# Worked Steps: Fitting a Minibinder to an S4 Domain Protein

The target is an RNA-binding S4 domain-containing protein from Lachnospiraceae; the sequence shown may be one domain of it. The binder is a minibinder of 67 residues. Both chains are numbered from their first residue.

Target sequence: MRLDKYLSDMGIASRSDLKKDIRKGLVFVNGEMIRDASFTVNSDSRILYKGEEITYEEYSYYMMNKPVGVLSSTEDRKQKTVLDLFSECHRKDLFPVGRLDKDAEGLLLIMNDGKLAHTLLSPKNHIEKKYYVEIPACLEDKDLEPLRKGIQYDTDLVAEPAQVQLLSANPDKSAVEIIITEGKFHQIKKMFLALSENYVVTKLKRISMGNISLDENLSPGQYRKLSPEEIEGLKKSMLKSEAGV

Starting binder sequence: HKYKLTDREIRRLMHILYDLDREIDGYESKLYRHRGTMSDAERAKYQRLAAILSAQYDAVLAILEAQ

Predicted complex (target, then binder):
């Protein structure tokens, strides 16, 4: 792999700045100053950039607390996207995984690992997704029973049984926690409308996906890298899927 | 037989999924917000468009799953 590609893939600095810094002699490979941006390196190469050791990470993994009103897409001419919120990362190959509606909020995974991403998106892998939901009605626990049994929410769409917990109930608002393993478009909103035409979801927040829980310290729009333990847990989910049982 | 996409091809398919997602979300959001005031003809139109795009989304996802 070219030295300039190696450092660029890591998102350390802009491509322009990396080429300049390499030519200035700010990069050492295995103890030697390298001024050639096309110099060949590999994962075993010991690389110093401006005195800091660079460990190659082919893939990067982030979580974001997605704010309401932001698109879960890579770019849009007129509307703000989740990638517009990445001000300090120069990686150009990141995309969101497990989309949230524009009006939804909470946990969104962002990565460049396409193989892991499609494993997480595949319905056959039954990746659990937990949501916090608000409804402008006073619910009783028994009102949620059709969701637990599997409700028909569209003309040919019957949900798998969902785990549902009533968190609070007030005359003008109830809060519900729901775990689903499917991801059809607007599925949760449609499921609540199937219970009653008055059960219009007013807040929808994803709080976990697989082994990943939204970090409580992230304010809306903030993001962080996944920990090694979080990444390993996602990869175990992929290995289980490939085993086919 | 095994079919393997490159990382670039996977990312390109992911972008196609997100473009489809945005359009589907647009129609589904209109159906949700205006469900009480939308005409039957307009509702049927948006339902058809969302269904067509959802089928395209599922087809792209199936290509990724064949990996």
């Amino acid at each position: 792999m070219r030295l300039d590609k190696y450092l660029s893939d890591m998102g350390i600095a802009s491509r322009s700045d990396l080429k300049k810094d390499i030519r200035k002699g700010l990069v050492f490979v295995n103890g030697e100053m390298i001024r050639d941006a096309s110099f060949t390196v590999n994962s075993d190469s010991r690389i110093l950039y401006k005195g800091e050791e660079i460990t190659y990470e082919e893939y990067s993994y982030y979580m974001m607390n997605k704010p309401v009103g932001v698109l879960s897409s890579t770019e849009d001419r007129k509307q703000k996207t989740v990638l517009d919120l990445f001000s300090e990362c120069h990686r150009k190959d990141l995309f969101p995984v497990g989309r949230l509606d524009k009006d939804a909020e909470g946990l969104l995974l962002i990565m460049n690992d396409g193989k892991l991403a499609h494993t997480l998106l595949s319905p056959k892998n039954h990746i659990e997704k937990k949501y916090y939901v608000e409804i402008p009605a006073c619910l009783e626990d028994k009102d949620l029973e059709p969701l637990r049994k599997g409700i028909q929410y569209d003309t040919d769409l019957v949900a798998e049984p969902a785990q549902v917990q009533l968190l609070s109930a007030n005359p003008d608002k109830s809060a519900v926690e729901i775990i689903i393993t499917e991801g059809k478009f607007h599925q949760i909103k449609k499921m609540f409308l199937a219970l009653s035409e008055n059960y219009v979801v007013t807040k929808l927040k994803r709080i976990s996906m697989g082994n990943i829980s939204l970090d409580e310290n992230l304010s809306p729009g903030q993001y962080r890298k996944l920990s090694p333990e979080e990444i390993e847990g996602l990869k175990k989910s992929m290995l289980k899927s490939e085993a086919g049982v | 037989h095994k079919y393997k996409l490159t990382d670039r091809e996977i990312r390109r398919l992911m972008h196609i999924l997100y473009d489809l997602d945005r359009e589907i979300d647009g129609y589904e959001s209109k159906l949700y917000r205006h469900r009480g005031t939308m005409s039957d003809a307009e509702r049927a139109k948006y339902q058809r468009l969302a269904a067509i795009l959802s089928a395209q989304y599922d087809a792209v996802l199936a290509i990724l799953e064949a990996q």

Every structure here is a computed model, and every effect on binding is a computed judgement about that interface; nothing has been measured at the bench.

The starting binder is mostly helical, with two helices, called helix 1 and helix 2 below. How it sits on the target is unclear, because the model does not place it with confidence. No contact can therefore be read from it, and it serves as the first current lead. Each step changes the current lead, and a change is carried forward only if the predicted result is better.

## Step 1: H15T

With H15T on helix 1 of the binder, is binding to the target tightened or loosened? Seemingly neither: the predicted binding is about the same, and the starting design remains the current lead. The change trades an aromatic ring that can carry charge for a small polar side chain. Neither version is placed reliably on the target, so there are no contacts to explain the tie.

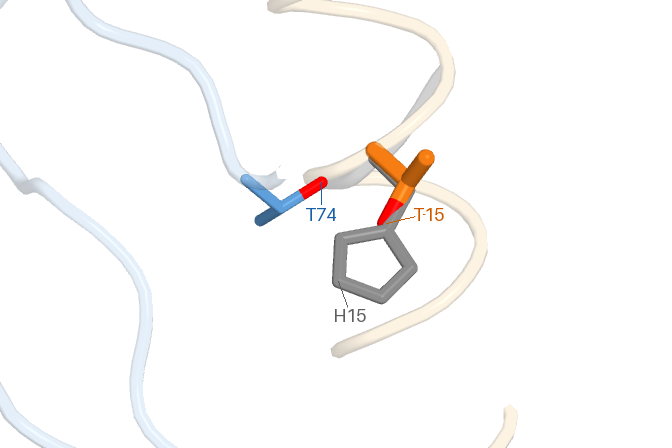
Close-up of H15T with target residue T74; the old side chain is gray, the new one orange and the target blue. The close-ups each come from a single predicted structure, whose polar contacts are dashed; some don't hold up in repeat predictions, and the text doesn't count them.

## Step 2: Y57N

State how the Y57N substitution, on helix 2 of the binder, alters the interaction between the binder and the target. The interaction is predicted to be essentially unaltered, and the current lead stays as it was. Tyrosine is large and aromatic, asparagine small and polar, so this is a substantial change in character. Still, with no trustworthy placement before or after, the tie says little about what position 57 needs.

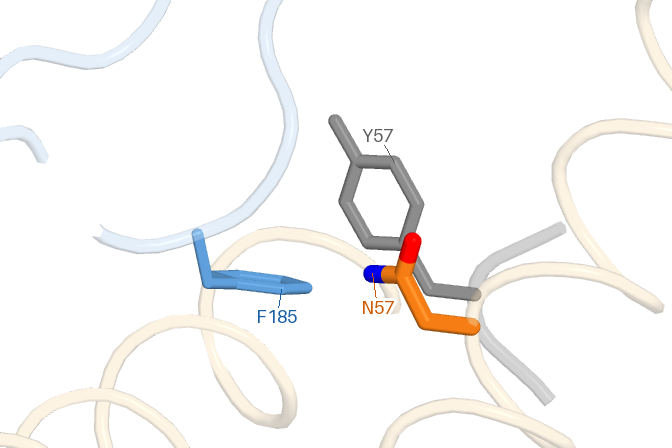
Close-up of Y57N with target residue F185.

## Step 3: E65L

Assuming the E65L variant were built, would it beat the current lead at binding the target? Probably not; the prediction puts them about even, and E65 is kept. The change, late in helix 2, removes a negative charge and supplies a greasy side chain. The binder's position on the target remains uncertain, so nothing shows whether either side chain has a partner there.

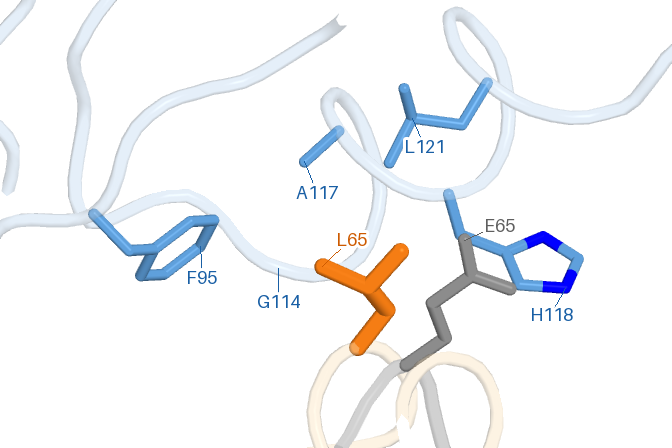
Close-up of E65L with target residues F95, G114, A117, H118 and L121, the old binder laid onto the new pose.

## Step 4: H15R + D21K

Would the H15R + D21K variant hurt the binder's grip on the target? Yes, binding is predicted to weaken, and both changes are dropped. Both sit on helix 1: the first puts arginine in place of histidine, and the second turns a negative side chain positive. The two together make the helix more positive, which may suit this target poorly, but no reliable contacts confirm that. The pair was tried together, so neither change can be singled out.

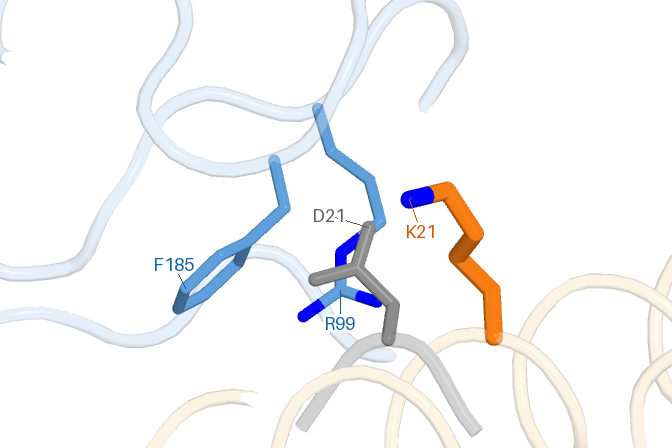
Close-up of D21K with target residues R99 and F185.

## Step 5: Y18I

With Y18I on helix 1, is binding to the target tightened or loosened? Tightened, by the look of it, and by a large margin in the prediction; Y18I becomes part of the current lead. Y18 had no dependable placement, whereas I18 lies against S73, F95 and P96 of the target. A plausible reason is that a compact, greasy side chain suits this largely nonpolar patch better than a bulky ring with a hydroxyl.

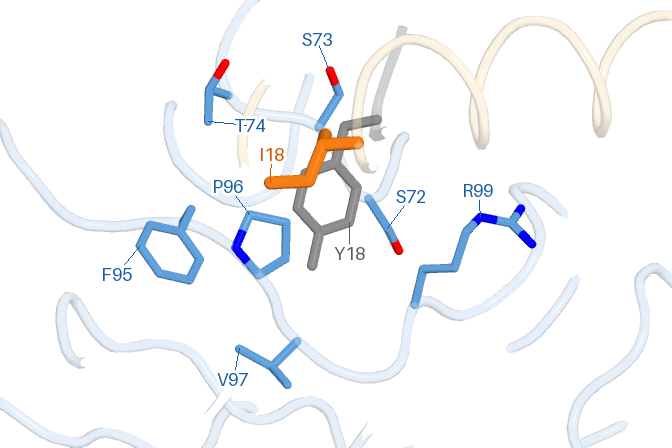
Close-up of Y18I with target residues S72, S73, T74, F95, P96, V97 and R99.

## Step 6: M14I + S54I

State how the M14I + S54I substitution alters the interaction between the binder and the target. The interaction is predicted to be enhanced, and both changes join the current lead. On helix 1, M14 touches F95, A117, H118 and L121 of the target, while I14 touches F95 and G114. On helix 2, S54 has only a marginal contact with F185, and I54 rests firmly against it.

Elsewhere, the binder's D25 comes up against D101 and its L61 against P123. The greasy contact gained at F185 may help, but the two changes arrive together and the credit cannot be divided.

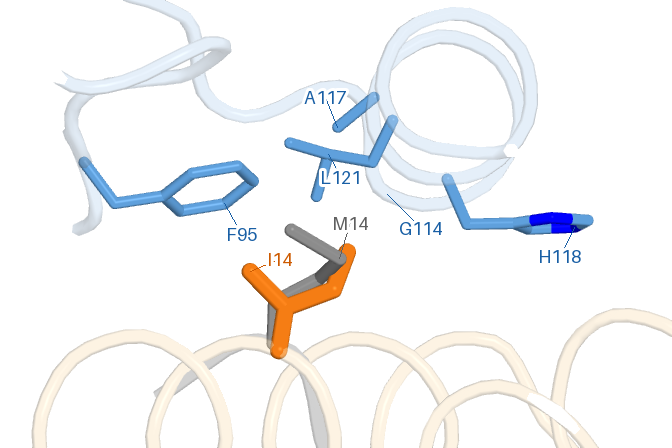
Close-up of M14I with target residues F95, G114, A117, H118 and L121.

## Step 7: I18V

Assuming the I18V variant were built, would it beat the current lead at binding the target? Probably not; they are predicted to be about even, and I18 stays. This revisits the helix 1 position changed in step 5. I18 meets S73, F95 and P96; V18 keeps S73 and P96 but loses F95. Valine is slightly smaller yet just as greasy, which may be why the loss of one neighbor costs so little.

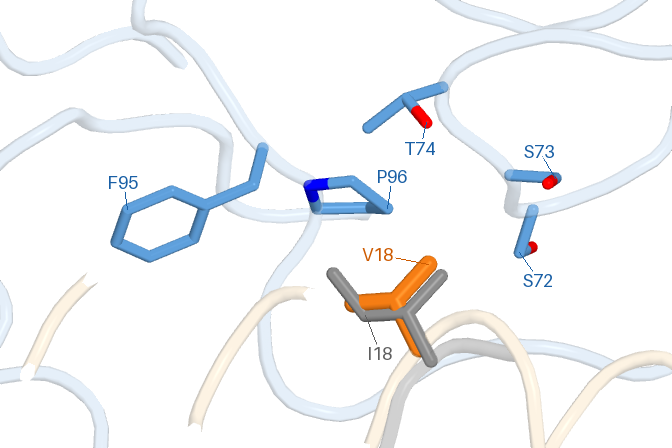
Close-up of I18V with target residues S72, S73, T74, F95 and P96.

## Step 8: I14Y

Would the I14Y variant hurt the binder's grip on the target? Yes, binding is predicted to be far weaker, and I14 is retained. On helix 1, I14 touches F95 and G114. Y14 touches F95, A117 and L121, and also hydrogen-bonds to the backbone of P96. By contacts alone the tyrosine looks well served, so they do not explain the drop. One possibility is that its bulk strains the fit in a way the contacts don't show.

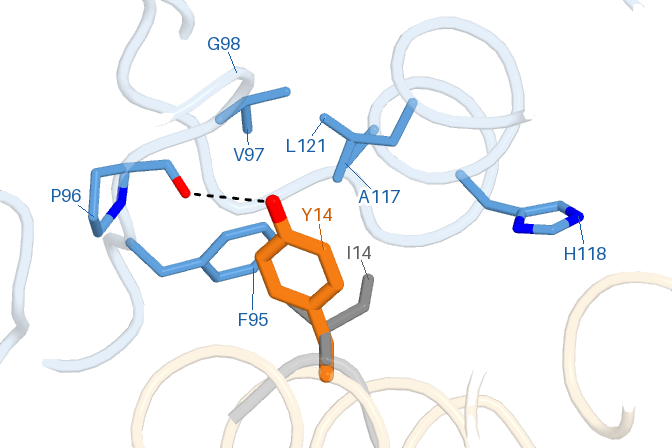
Close-up of I14Y with target residues F95, P96, V97, G98, A117, H118 and L121.

## Step 9: E65D

With E65D on helix 2, is binding to the target tightened or loosened? Tightened, by the look of the prediction, and D65 enters the current lead. E65 hydrogen-bonds to S122 and lies against S122 and K124. D65 hydrogen-bonds to both H118 and S122, still lies against K124, and its own backbone bonds to H118 and K124.

The negative charge is unchanged, so the shorter side chain may simply fit this polar corner better. Nearby shifts accompany it: I14 now meets A117 and H118 rather than G114, and the binder's K4 comes near the target's K115, a pairing of like charges.

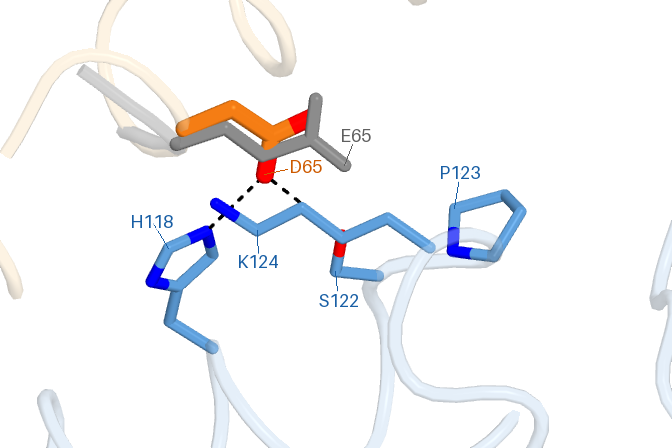
Close-up of E65D with target residues H118, S122, P123 and K124.

## Step 10: H15Y

State how the H15Y substitution alters the interaction between the binder and the target. It is predicted to leave the interaction much as it was, and H15 stays. On helix 1, H15 rests against F95; Y15 does the same and reaches T74 too. Meanwhile, the backbone hydrogen bond from D65 to K124 disappears. Both side chains are aromatic and both can sit beside F95, which may account for the tie.

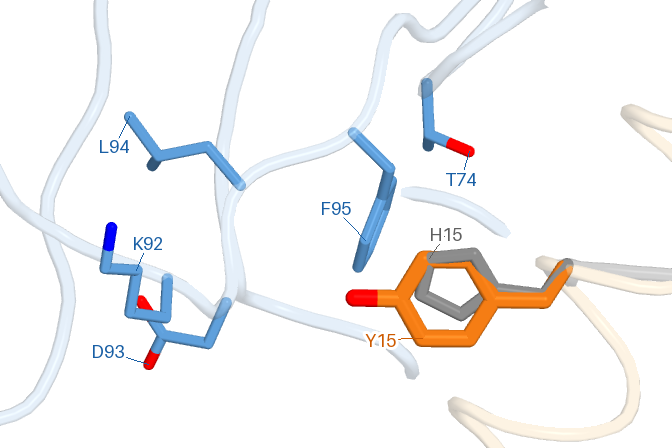
Close-up of H15Y with target residues T74, K92, D93, L94 and F95.

## Step 11: D19E

Assuming the D19E variant were built, would it beat the current lead at binding the target? Probably not; the prediction calls them even, and D19 remains. D19, on helix 1, has only a slight contact with S73 of the target. The longer E19 carries the same charge and forms a hydrogen bond to S73. That added bond brings no predicted gain, perhaps because a single polar contact counts for little here.

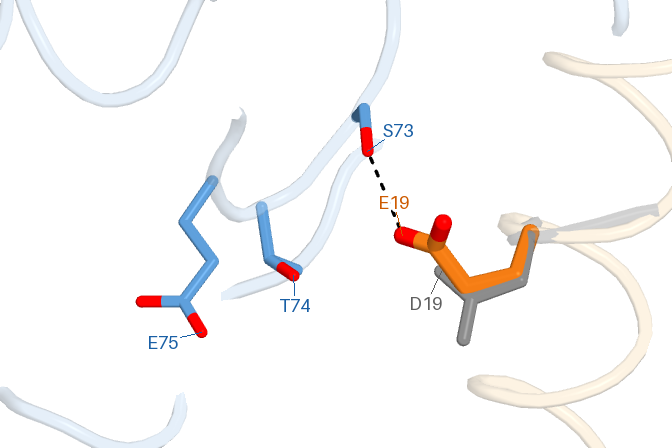
Close-up of D19E with target residues S73, T74 and E75.

## Step 12: D25S + Y32R

Would the D25S + Y32R variant hurt the binder's grip on the target? Yes, it is predicted to weaken binding, and neither change is kept. Both are on helix 1. D25 hydrogen-bonds to H186 and to the backbone of K102, though it also sits beside the like-charged D101; S25 keeps only a hydrogen bond to R99. Y32 lies against K189, L193 and V200 and bonds to the backbone of V201, whereas R32 is left close to K189, positive beside positive.

The binder's R22 also loses its contact with L71. Lost contacts and the new like-charge pairing plausibly explain the decline, but the share owed to each change is unknown.

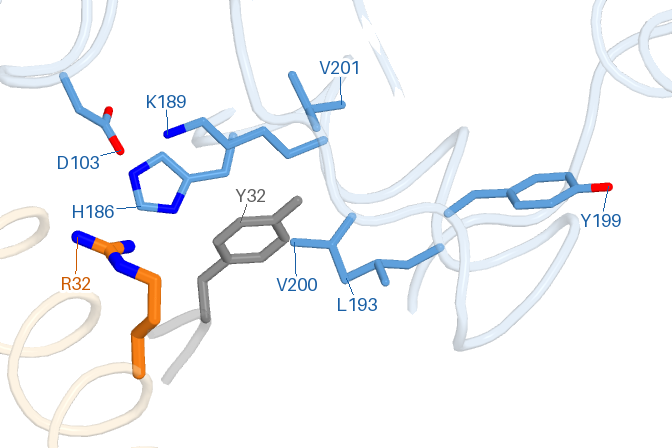
Close-up of Y32R with target residues D103, H186, K189, L193, Y199, V200 and V201.

## Step 13: R35Q

With R35Q, in the loop after helix 1, is binding to the target tightened or loosened? Seemingly neither in the prediction, and R35 stays. R35 lies along L193 and V200; Q35 keeps L193 and gives up V200. K4 is also no longer near K115. Since R35 has no charged partner in the model, losing its charge may matter little.

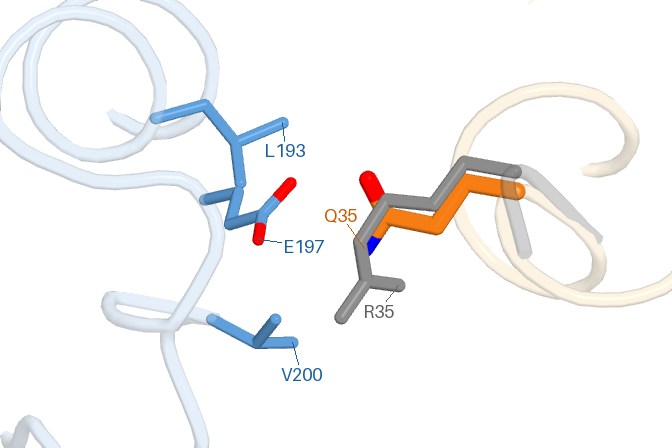
Close-up of R35Q with target residues L193, E197 and V200.

## Step 14: E28M

State how the E28M substitution alters the interaction between the binder and the target. The predicted interaction is practically unaltered, and E28 is kept. On helix 1, E28 rests against H186 and forms a salt bridge with K190. M28 gives up that bridge, keeps H186 and adds F185. Elsewhere, the binder's D7 pairs with K115. The greasy contact may offset the lost charge pairing.

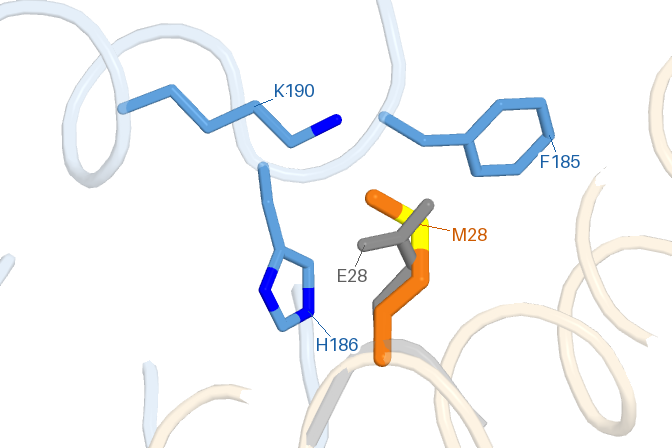
Close-up of E28M with target residues F185, H186 and K190.

## Step 15: I10V

Assuming the I10V variant were built, would it beat the current lead at binding the target? Probably not; they are predicted to be about equal, and I10 remains. Near the start of helix 1, I10 touches G114 and K115, while V10 touches G114 alone. The two side chains are alike in character and close in size, so a small effect is unsurprising.

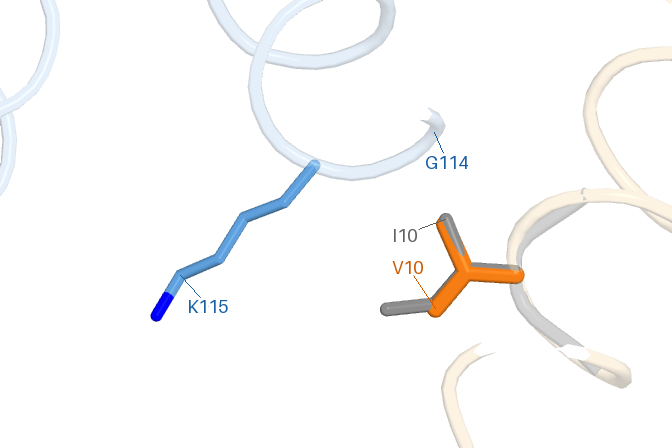
Close-up of I10V with target residues G114 and K115.

## Step 16: I24T

Would the I24T variant hurt the binder's grip on the target? No, predicted binding holds steady, and I24 stays in place. On helix 1, I24 lies against F185, and so does T24. Threonine is smaller and more polar, but it still has a methyl group to offer the ring, which may be enough.

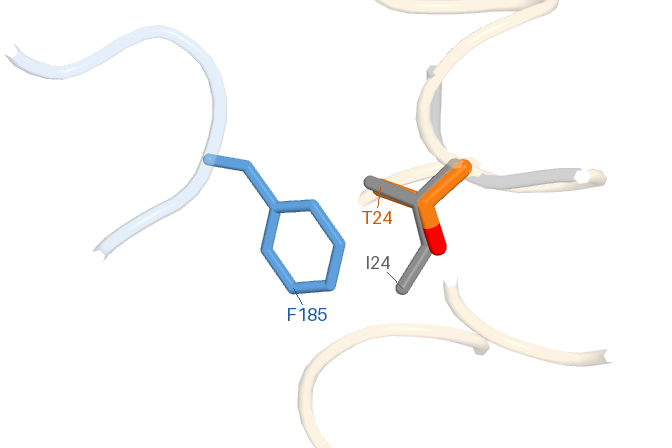
Close-up of I24T with target residue F185.

## Step 17: R11I

With R11I on helix 1, is binding to the target tightened or loosened? Seemingly neither, according to the prediction, and R11 is kept. R11 and I11 both rest against F95. Around them, D7 gains a salt bridge with K115, and K4 moves out of that lysine's vicinity. R11 makes no charge pairing in the model, so its charge may be dispensable.

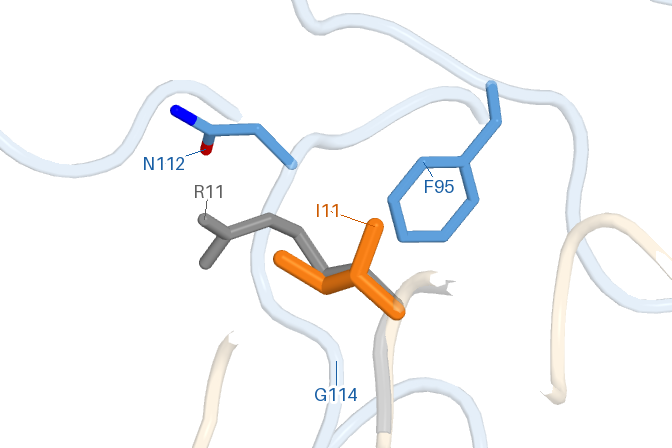
Close-up of R11I with target residues F95, N112 and G114.

## Step 18: S29H

State how the S29H substitution alters the interaction between the binder and the target. The interaction is predicted to stay about the same, and S29 is retained. On helix 1, S29 only grazes H186, while H29 lies against D103. K4 also ceases to crowd K115. The larger side chain finds a new neighbor, but the contacts do not show why this brings no gain.

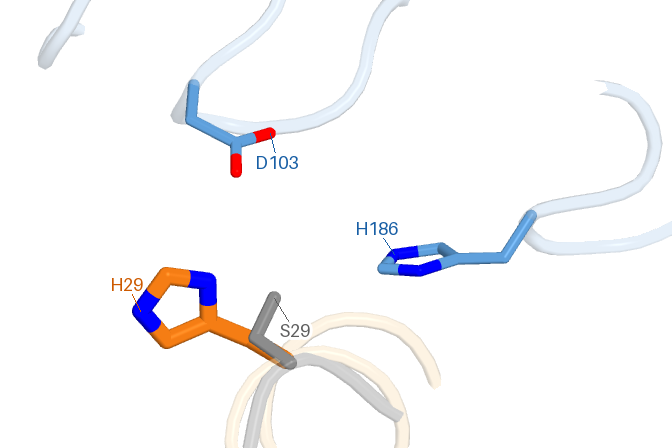
Close-up of S29H with target residues D103 and H186.

## The overall best

The overall best is the lead left by step 9. It carries M14I, Y18I, S54I and E65D, and its predicted binding is far better than that of the starting design. Unlike the start, it is placed on the target with confidence.

Final binder sequence: HKYKLTDREIRRLIHILIDLDREIDGYESKLYRHRGTMSDAERAKYQRLAAILIAQYDAVLAILDAQ

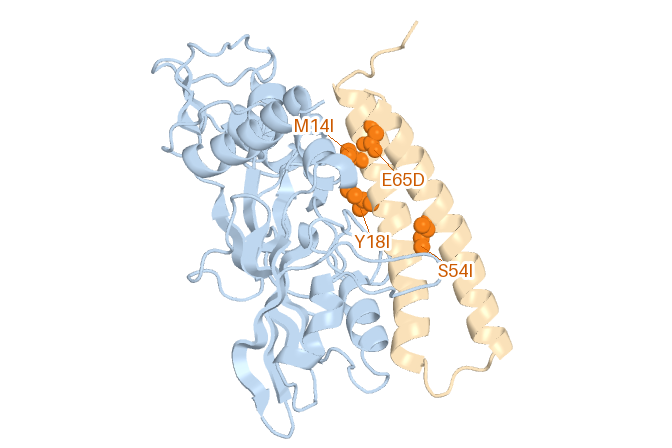
The whole final complex, target pale blue and binder pale orange, with the side chains that differ from the start as orange spheres.

## What this target wants from a binder

The predictions favor a binder that lays a greasy stripe of helix 1 against F95 and P96 of the target. Position 18 carries the clearest lesson: isoleucine is far better than the original tyrosine, and valine does about as well. Position 14 also favors a compact aliphatic side chain. Tyrosine there is strongly disfavored, while the advantage of isoleucine over methionine is less certain, because M14I came with S54I.

F185 is a second greasy anchor, met by I24, I54 and Y57. Isoleucine at 54 looks sensible, though its own share of the gain is unproven. I24 can become threonine at no predicted cost, and Y57 was tested only before the binder had a reliable placement.

Around these patches, polar and charged partners matter. At position 65, aspartate is favored over glutamate beside H118, S122 and K124; leucine was tried only in the unplaced starting design, so it remains an open question. D21 forms a salt bridge with R99 in the final model, which makes a lysine there look unwise, although D21K was tested only with H15R. D25 and Y32 are best kept together: replacing both weakens predicted binding, and arginine at 32 would face K189.

Several positions look forgiving to the single changes tried: 10, 11, 15, 19, 28, 29 and 35. Extra contacts at these places brought no predicted gain, so they are poor places to expect large improvements.

What to avoid, then, is a bulky tyrosine at 14 or 18 and, more tentatively, added positive charge near R99 or K189. A longer list of contacts is no guarantee either, as I14Y shows.